The target is an MIT domain-containing protein from the rotifer Rotaria sp. Silwood2, possibly just one domain of it. Its site is largely helical, with hydrophobic side chains flanked by charged ones, and the binder is a 120-residue nanobody.

Target sequence: MNSTEKAVEKLTGKIRHDLAMLYRQEAEHALNEQDDRITAKRLFAKSAKCYELLANETREKVKQYETTQRP

Starting nanobody: QVQLQESGGGLVQAGGSLRLSCAASGSVSRINIMGWYRQAPGKQRELLASITSLGSTYYADSVKDRFTISRDNAKNTVYLQINSLKPEDTAVYYCNSINFNYNGRSEDYWGQGTQVTVSS

Here is the predicted structure of the unmutated complex.
């Protein structure tokens, strides 16, 4: 990941969700309009990684509320 | 392969406003994140705002109540409205585009910067 992409890693979940959707849309374009299965597979994997990261962030919020409750 | 041209900077009195523009030309990818950064002398470049090609935005806490990023996809142009300017906002403001290619890698493009000077 380049230095500029690292700087935007602090993006909100909304921006990461947009990237997941954009990667998926480009994967579909590569497959359906260019029959480029290698590129499509790579872009689908990028989309899946974005969704995985979003899910992990959500799971961490569950842990936060469990640990911040008063005794 | 992508050129960014900034405009709209200048000298403004404290409390004033400016609208910065950044026009992108060349092979602009469908997946991109455009943004605005600034750098004052002796300081690190800081991210102010970003906007995706789908329109979702991010703002740094220091500016989120005064700055607004927007884009016009038909013109490949991104704007930064900067209001209630303070002398501390004096800096060179840079436009950036992160373009994502077919293999999912990204490439950065930067404008030359536009000076914003806020006088008291």
């Amino acid at each position: 990941m380049n230095s500029t992409e690292k700087a935007v890693e602090k993006l909100t979940g909304k921006i990461r969700h947009d990237l997941a959707m954009l990667y998926r849309q480009e994967a579909e374009h590569a497959l359906n309009e260019q029959d480029d299965r290698i590129t499509a597979k790579r872009l689908f994997a990028k989309s899946a990684k974005c969704y995985e990261l979003l899910a992990n962030e959500t799971r961490e919020k569950v842990k936060q509320y469990e640990t911040t409750q008063r005794p | 392969q992508v050129q960014l041209q900034e405009s709209g900077g200048g000298l403004v009195q404290a409390g004033g406003s400016l609208r910065l523009s950044c026009a992108a030309s060349g092979s602009v990818s469908r997946i991109n994140i455009m943004g605005w950064y600034r750098q004052a002398p002796g300081k690190q470049r800081e991210l102010l705002a970003s906007i995706t090609s789908l329109g979702s935005t991010y703002y740094a806490d220091s500016v989120k109540d005064r700055f607004t990023i927007s884009r016009d996809n038909a013109k490949n142009t991104v704007y930064l409205q900067i209001n209630s300017l303070k002398p501390e906002d004096t800096a060179v403001y840079y436009c950036n585009s992160i373009n994502f290619n077919y293999n999912g890698r990204s490439e950065d493009y930067w404008g030359q910067g536009t000076q914003v000077t806020v006088s008291s």

All structures and binding changes here are computed predictions, not laboratory measurements. Numbering is sequential along each chain, and every swap is in the nanobody.

At the start, CDR1's I31 rests on target L22, Y23 and E26, while its neighbour R30 forms a salt bridge with that glutamate. CDR2's T52, L54 and S56 surround target D18, and CDR3 reaches target T4, E5, V8, L19 and T39.

## Round 1

With I98→L + R105→D + S106→A, all in CDR3, the nanobody is predicted to bind far better. Where R105 had no steady partner, D105 forms a salt bridge with target K46. L98 only grazes target T4 and V8, which I98 pressed against, and A106 gives up serine's hydrogen bond to target E5.

The nanobody also shifts, adding hydrogen bonds from its Y102 to target D36 and its G104 backbone to target Y23. An acid plausibly suits the nearby lysine better than arginine does, but no swap is isolated. All three carry forward into the running best.

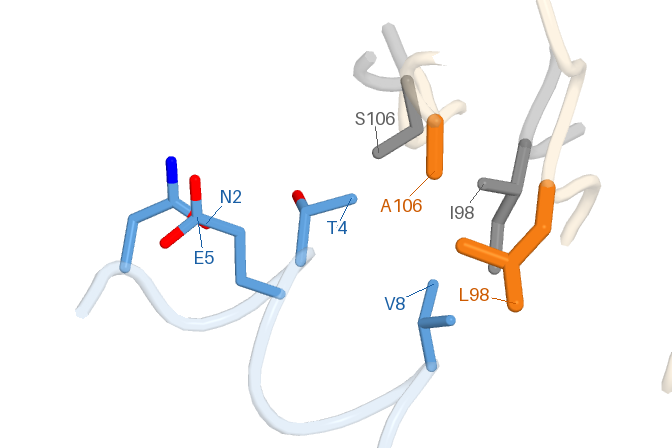
I98→L + S106→A near target T4, E5 and V8, with old side chains gray, new ones orange and target residues blue. Here and below, any dashes link polar atoms that lie close in one sampled model; some don't hold up in repeat predictions, and the text doesn't count them.

## Round 2

S56→A + G104→F is predicted to bind far worse, and no reliable complex emerges. Alanine lacks the hydroxyl that S56 offers target D18. G104 bonds to target Y23 through its backbone, a close approach that may leave little room for a ring. Either swap could be responsible.

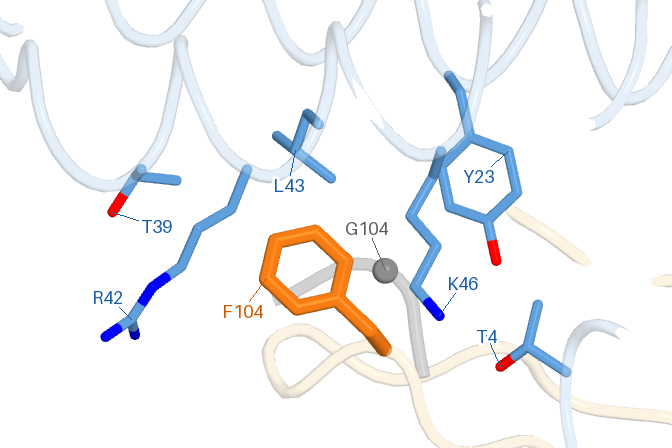
G104→F among target Y23, T39, R42, L43 and K46.

## Round 3

N99→D + N103→L + D105→S makes predicted binding far worse. In CDR3, L103 still touches target R42 but loses asparagine's hydrogen bond to it, and S105 drops the salt bridge to target K46. Position 99 has no steady contact either way. The pose moves and binder Y102 loses its bond to target D36, so the cost may come from several polar links failing together.

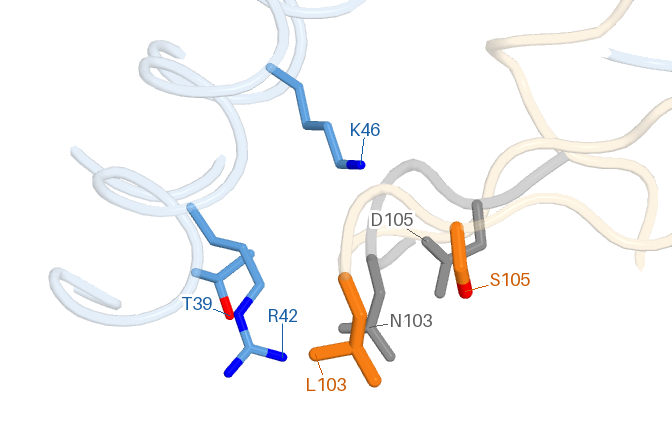
N103→L + D105→S beside target T39, R42 and K46.

## Round 4

After I31→L + L54→K + Y102→N, the design is predicted to bind much worse and cannot be placed with confidence. Leucine reshapes the side chain that fitted target L22, Y23 and E26. Lysine brings charge where L54 met target D18 and hydrophobic L22, and asparagine may be too short to replace Y102 at target D36 and T39.

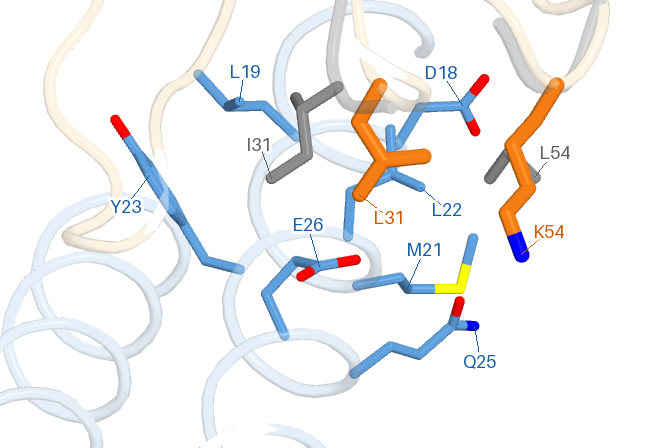
I31→L + L54→K laid onto the earlier pose, with target D18, L22, Y23 and E26.

## Round 5

The CDR1 pair R30→Y + I33→F is predicted to bind far worse. With the pose uncertain, the old contacts are the only guide: tyrosine cannot reproduce R30's salt bridge to target E26, and phenylalanine may be too bulky where I33 lies against target I15.

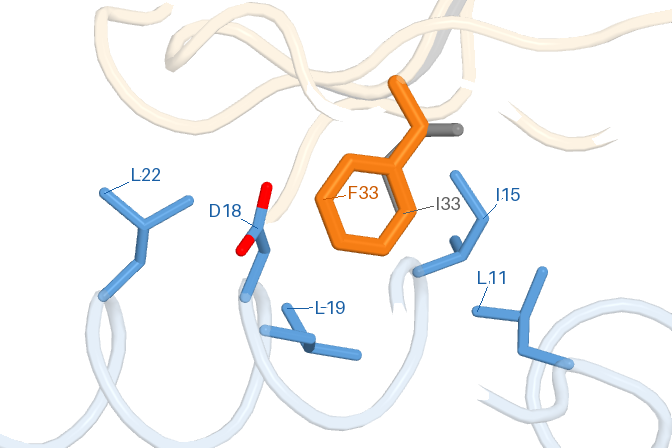
I33→F laid onto the earlier pose, near target L11, I15 and L19.

## Round 6

T52→S + D108→N is predicted to bind better. In CDR2, serine keeps threonine's hydrogen bond and packing with target D18, although both it and binder Y58 ease away from target I15. In CDR3, N108 sits against target T4 as aspartate did.

No new contact explains the gain; shedding a methyl group or a charge may ease the fit. Both swaps join the running best.

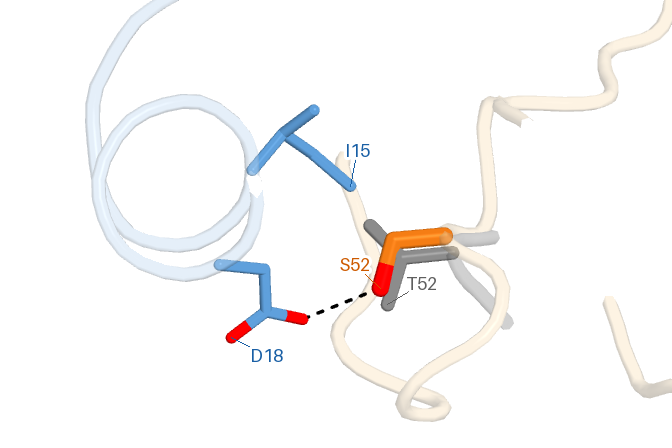
T52→S beside target I15 and D18.

## Round 7

For S56→E + E107→N, predicted binding is far worse, with no dependable pose. S56 lies against target K14 and bonds to target D18 through both backbone and side chain. Glutamate would put one negative charge beside another, a likely penalty. E107 only brushes target T4, though its swap may contribute.

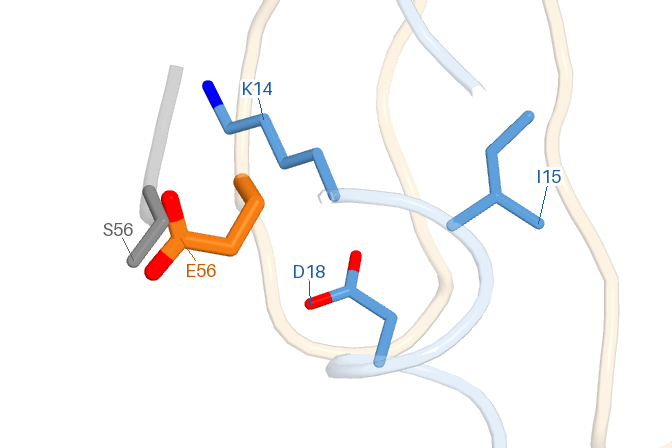
S56→E near target K14, I15 and D18.

## Round 8

S52→P + Y58→G + G104→P is predicted to bind much worse. Proline has neither a hydroxyl nor a backbone NH: P52 touches target D18 without the hydrogen bond, and P104 loses the bond to target Y23. G58 removes a ring that skimmed target I15. The nanobody shifts, bringing framework L47 onto target A7, V8 and L11, but this new packing evidently does not compensate.

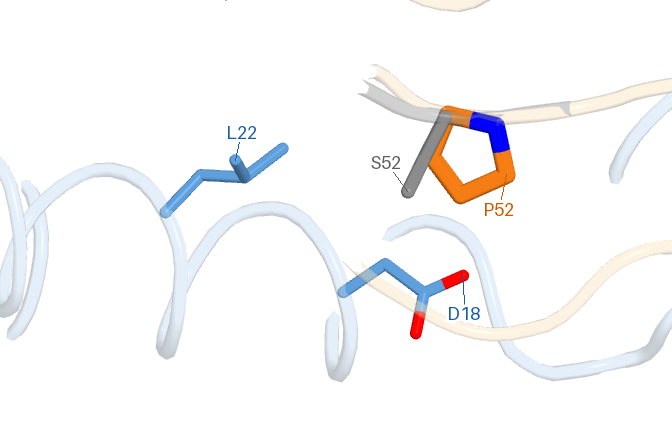
S52→P with target D18 and L22, the old binder laid onto the new pose.

## Round 9

With I31→K + I33→Y + T57→E, the prediction is far worse binding and an unresolved placement. Lysine puts charge against target L22 and Y23, perhaps costing more than nearby E26 can repay. Tyrosine may crowd target L11 and I15, where I33 fitted. T57 had little contact, but its replacement adds an acid to the loop holding target D18.

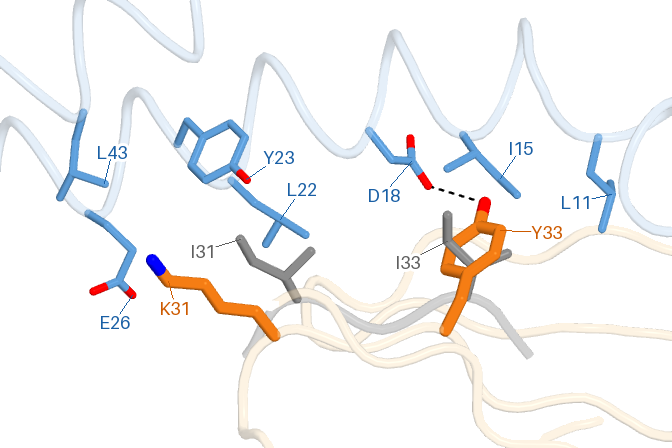
I31→K + I33→Y with target L11, I15, L22, Y23 and E26.

## Round 10

L54→P + S56→K + N103→S is predicted to bind far worse, leaving no trustworthy complex. Proline may distort CDR2 where L54 covered target D18 and L22. Lysine complements that aspartate's charge but probably cannot copy S56's short-range hydrogen bonding. N103 had only glancing contacts around target R42.

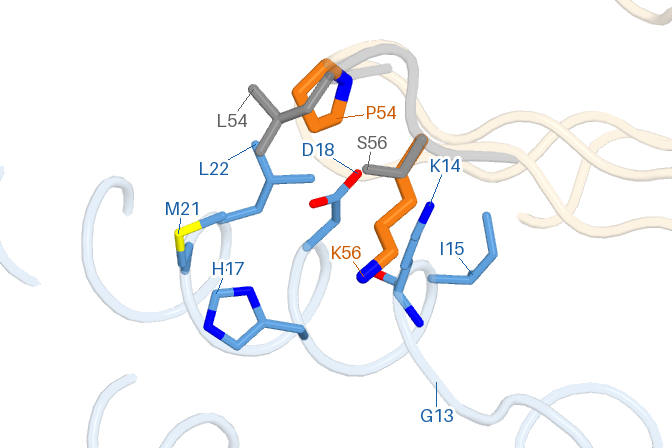
L54→P + S56→K laid onto the earlier pose, near target K14, D18 and L22.

## Round 11

Y102→L + N103→Q + E107→L leaves predicted binding about the same, so the running best stands. Y102's hydrogen bonds to target Q34 and D36 and its contact with T39 give way to a backbone bond from L102 to target R42. Positions 103 and 107 remain peripheral.

Binder R30 adds packing against target E26, while binder D105 loses its bridge to target K46. That bridge and the tyrosine therefore seem replaceable in this setting.

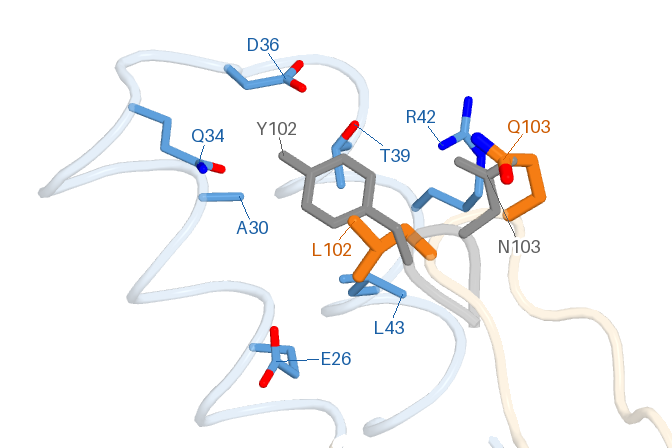
Y102→L + N103→Q among target Q34, D36, T39 and R42.

## Round 12

R30→L + I31→Q + N103→V gives much worse predicted binding and no convincing pose. Leucine removes the charge paired with target E26, and glutamine sets a polar amide where I31 covered target L22 and Y23. These CDR1 swaps seem likelier causes than replacing the lightly engaged N103.

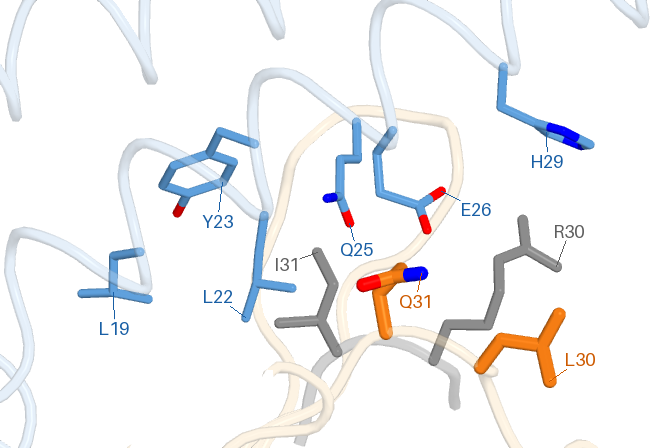
R30→L + I31→Q near target L22, Y23, E26 and H29.

## Round 13

The variant I31→V + L54→F is predicted to bind far worse. Valine, one carbon smaller, keeps target L22 and E26 but no longer reaches Y23. F54 retains target D18 and L22 and adds M21. In CDR3, F100 loses target V8, and A106 replaces N108 against target T4.

Losing Y23 or accommodating the larger ring could explain the drop, suggesting that shape matters here as well as hydrophobicity.

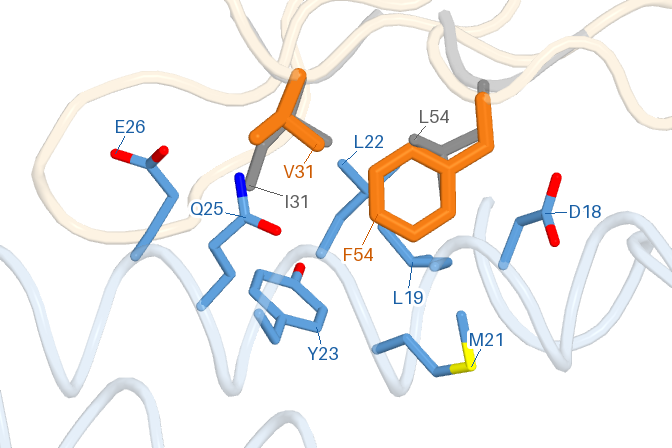
I31→V + L54→F with target D18, M21, L22, Y23 and E26.

## Round 14

Predicted binding is far worse after I51→H + F100→M, and the docking is uncertain. CDR3's F100 spans target V8, L19 and Y23, a hydrophobic patch that flexible methionine may fill less well than a flat ring. I51 hardly meets the target, but histidine there could disturb CDR2's support.

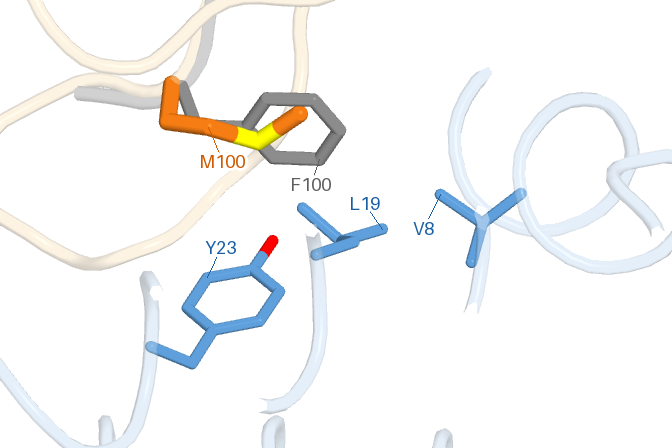
F100→M beside target V8, L19 and Y23.

## Round 15

G55→S + L98→F + Y102→I is predicted to bind much worse. Position 55 still skims target D18, and position 98 still rests on target A7. I102 loses the hydrogen bonds to target Q34 and D36. Elsewhere, binder N103 gains target R42, while F100 and N108 lose target V8 and T4.

Because round 11 tolerates losing the tyrosine, its bonds alone are an unlikely explanation. Added bulk at 98 or reduced flexibility at 55 may matter.

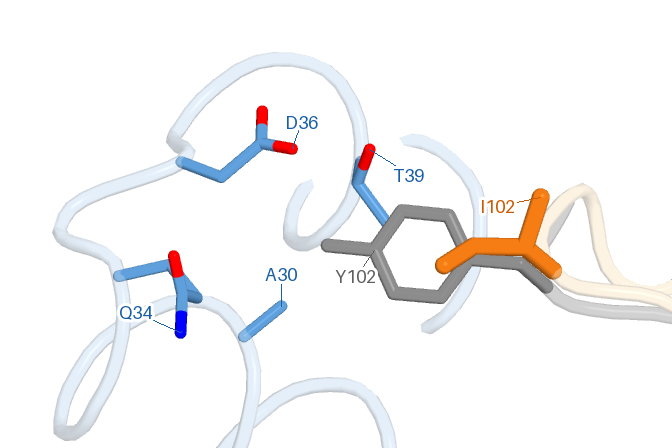
Y102→I near target A30, Q34, D36 and T39.

## Round 16

With L54→F + S56→K + L98→W, the nanobody is predicted to bind far worse and finds no clear placement. All three side chains grow, possibly crowding target D18 and L22 under CDR2 and target A7 under CDR3. Lysine also removes S56's hydroxyl bond to the aspartate.

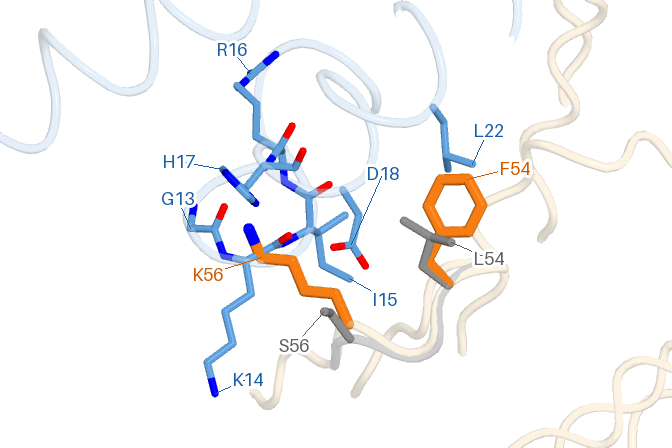
L54→F + S56→K laid onto the earlier pose, with target K14, D18 and L22.

## Round 17

N103→Q + D105→E is predicted to bind about as well as the running best and is not carried forward. Q103 turns a faint contact into a hydrogen bond with target R42. E105 keeps the bridge to target K46 and adds a bond to T4.

Binder F100, A106 and N108 rearrange their contacts as in round 13, so that rearrangement alone probably does not explain the earlier drop.

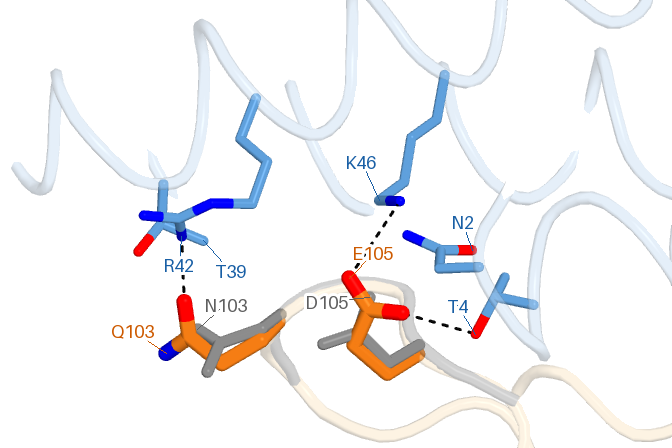
N103→Q + D105→E among target T4, R42 and K46.

## Round 18

R30→H + L98→M + N103→D makes predicted binding far worse. Shorter, mostly neutral histidine loses the salt bridge to target E26. M98 keeps target A7, and D103 settles against target R42. Binder Y102 loses target D36 and T39, and G104 loses its bond to target Y23. Fresh packing by binder S53, Y58 and F100 apparently cannot offset these losses.

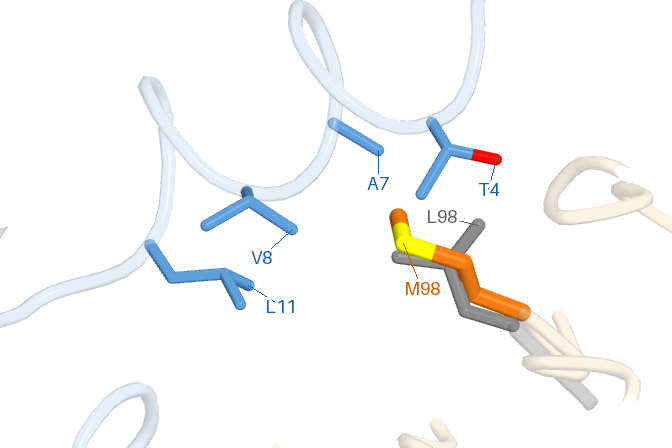
L98→M near target T4, A7, V8 and L11.

## What the target wants

The overall best is the round 6 design, carrying T52→S + I98→L + R105→D + S106→A + D108→N. It is predicted to bind far better than the start, with moderate confidence in the modelled interface.

Final nanobody: QVQLQESGGGLVQAGGSLRLSCAASGSVSRINIMGWYRQAPGKQRELLASISSLGSTYYADSVKDRFTISRDNAKNTVYLQINSLKPEDTAVYYCNSLNFNYNGDAENYWGQGTQVTVSS

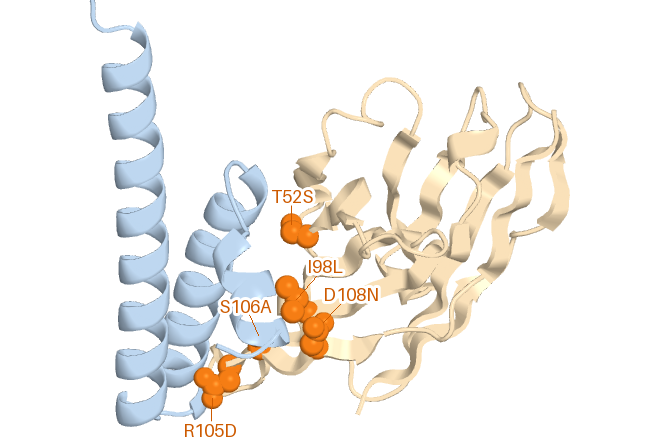
The whole final complex, with the target pale blue, the binder pale orange and side chains changed from the start as orange spheres.

Since every round combines swaps, preferences at single positions remain inferences. The predictions favor closely fitted hydrophobic side chains: binder I31 on target L22 and Y23, I33 on target L11 and I15, L54 on target L22, L98 on target A7, and F100 across target V8, L19 and Y23.

Around these, they favor small hydroxyl side chains at binder 52 and 56 for target D18, arginine at 30 for target E26, and glycine at 104 for the backbone bond to target Y23. Either acid at binder 105 suits target K46, although that bridge is not indispensable, and binder 102, 103 and 107 tolerate some swaps.

The predictions argue against charged or polar replacements at binder 31, extra bulk at 33, 54, 98 or 104, and any swap that sacrifices the hydrogen bonds to target D18 or the salt bridge to target E26.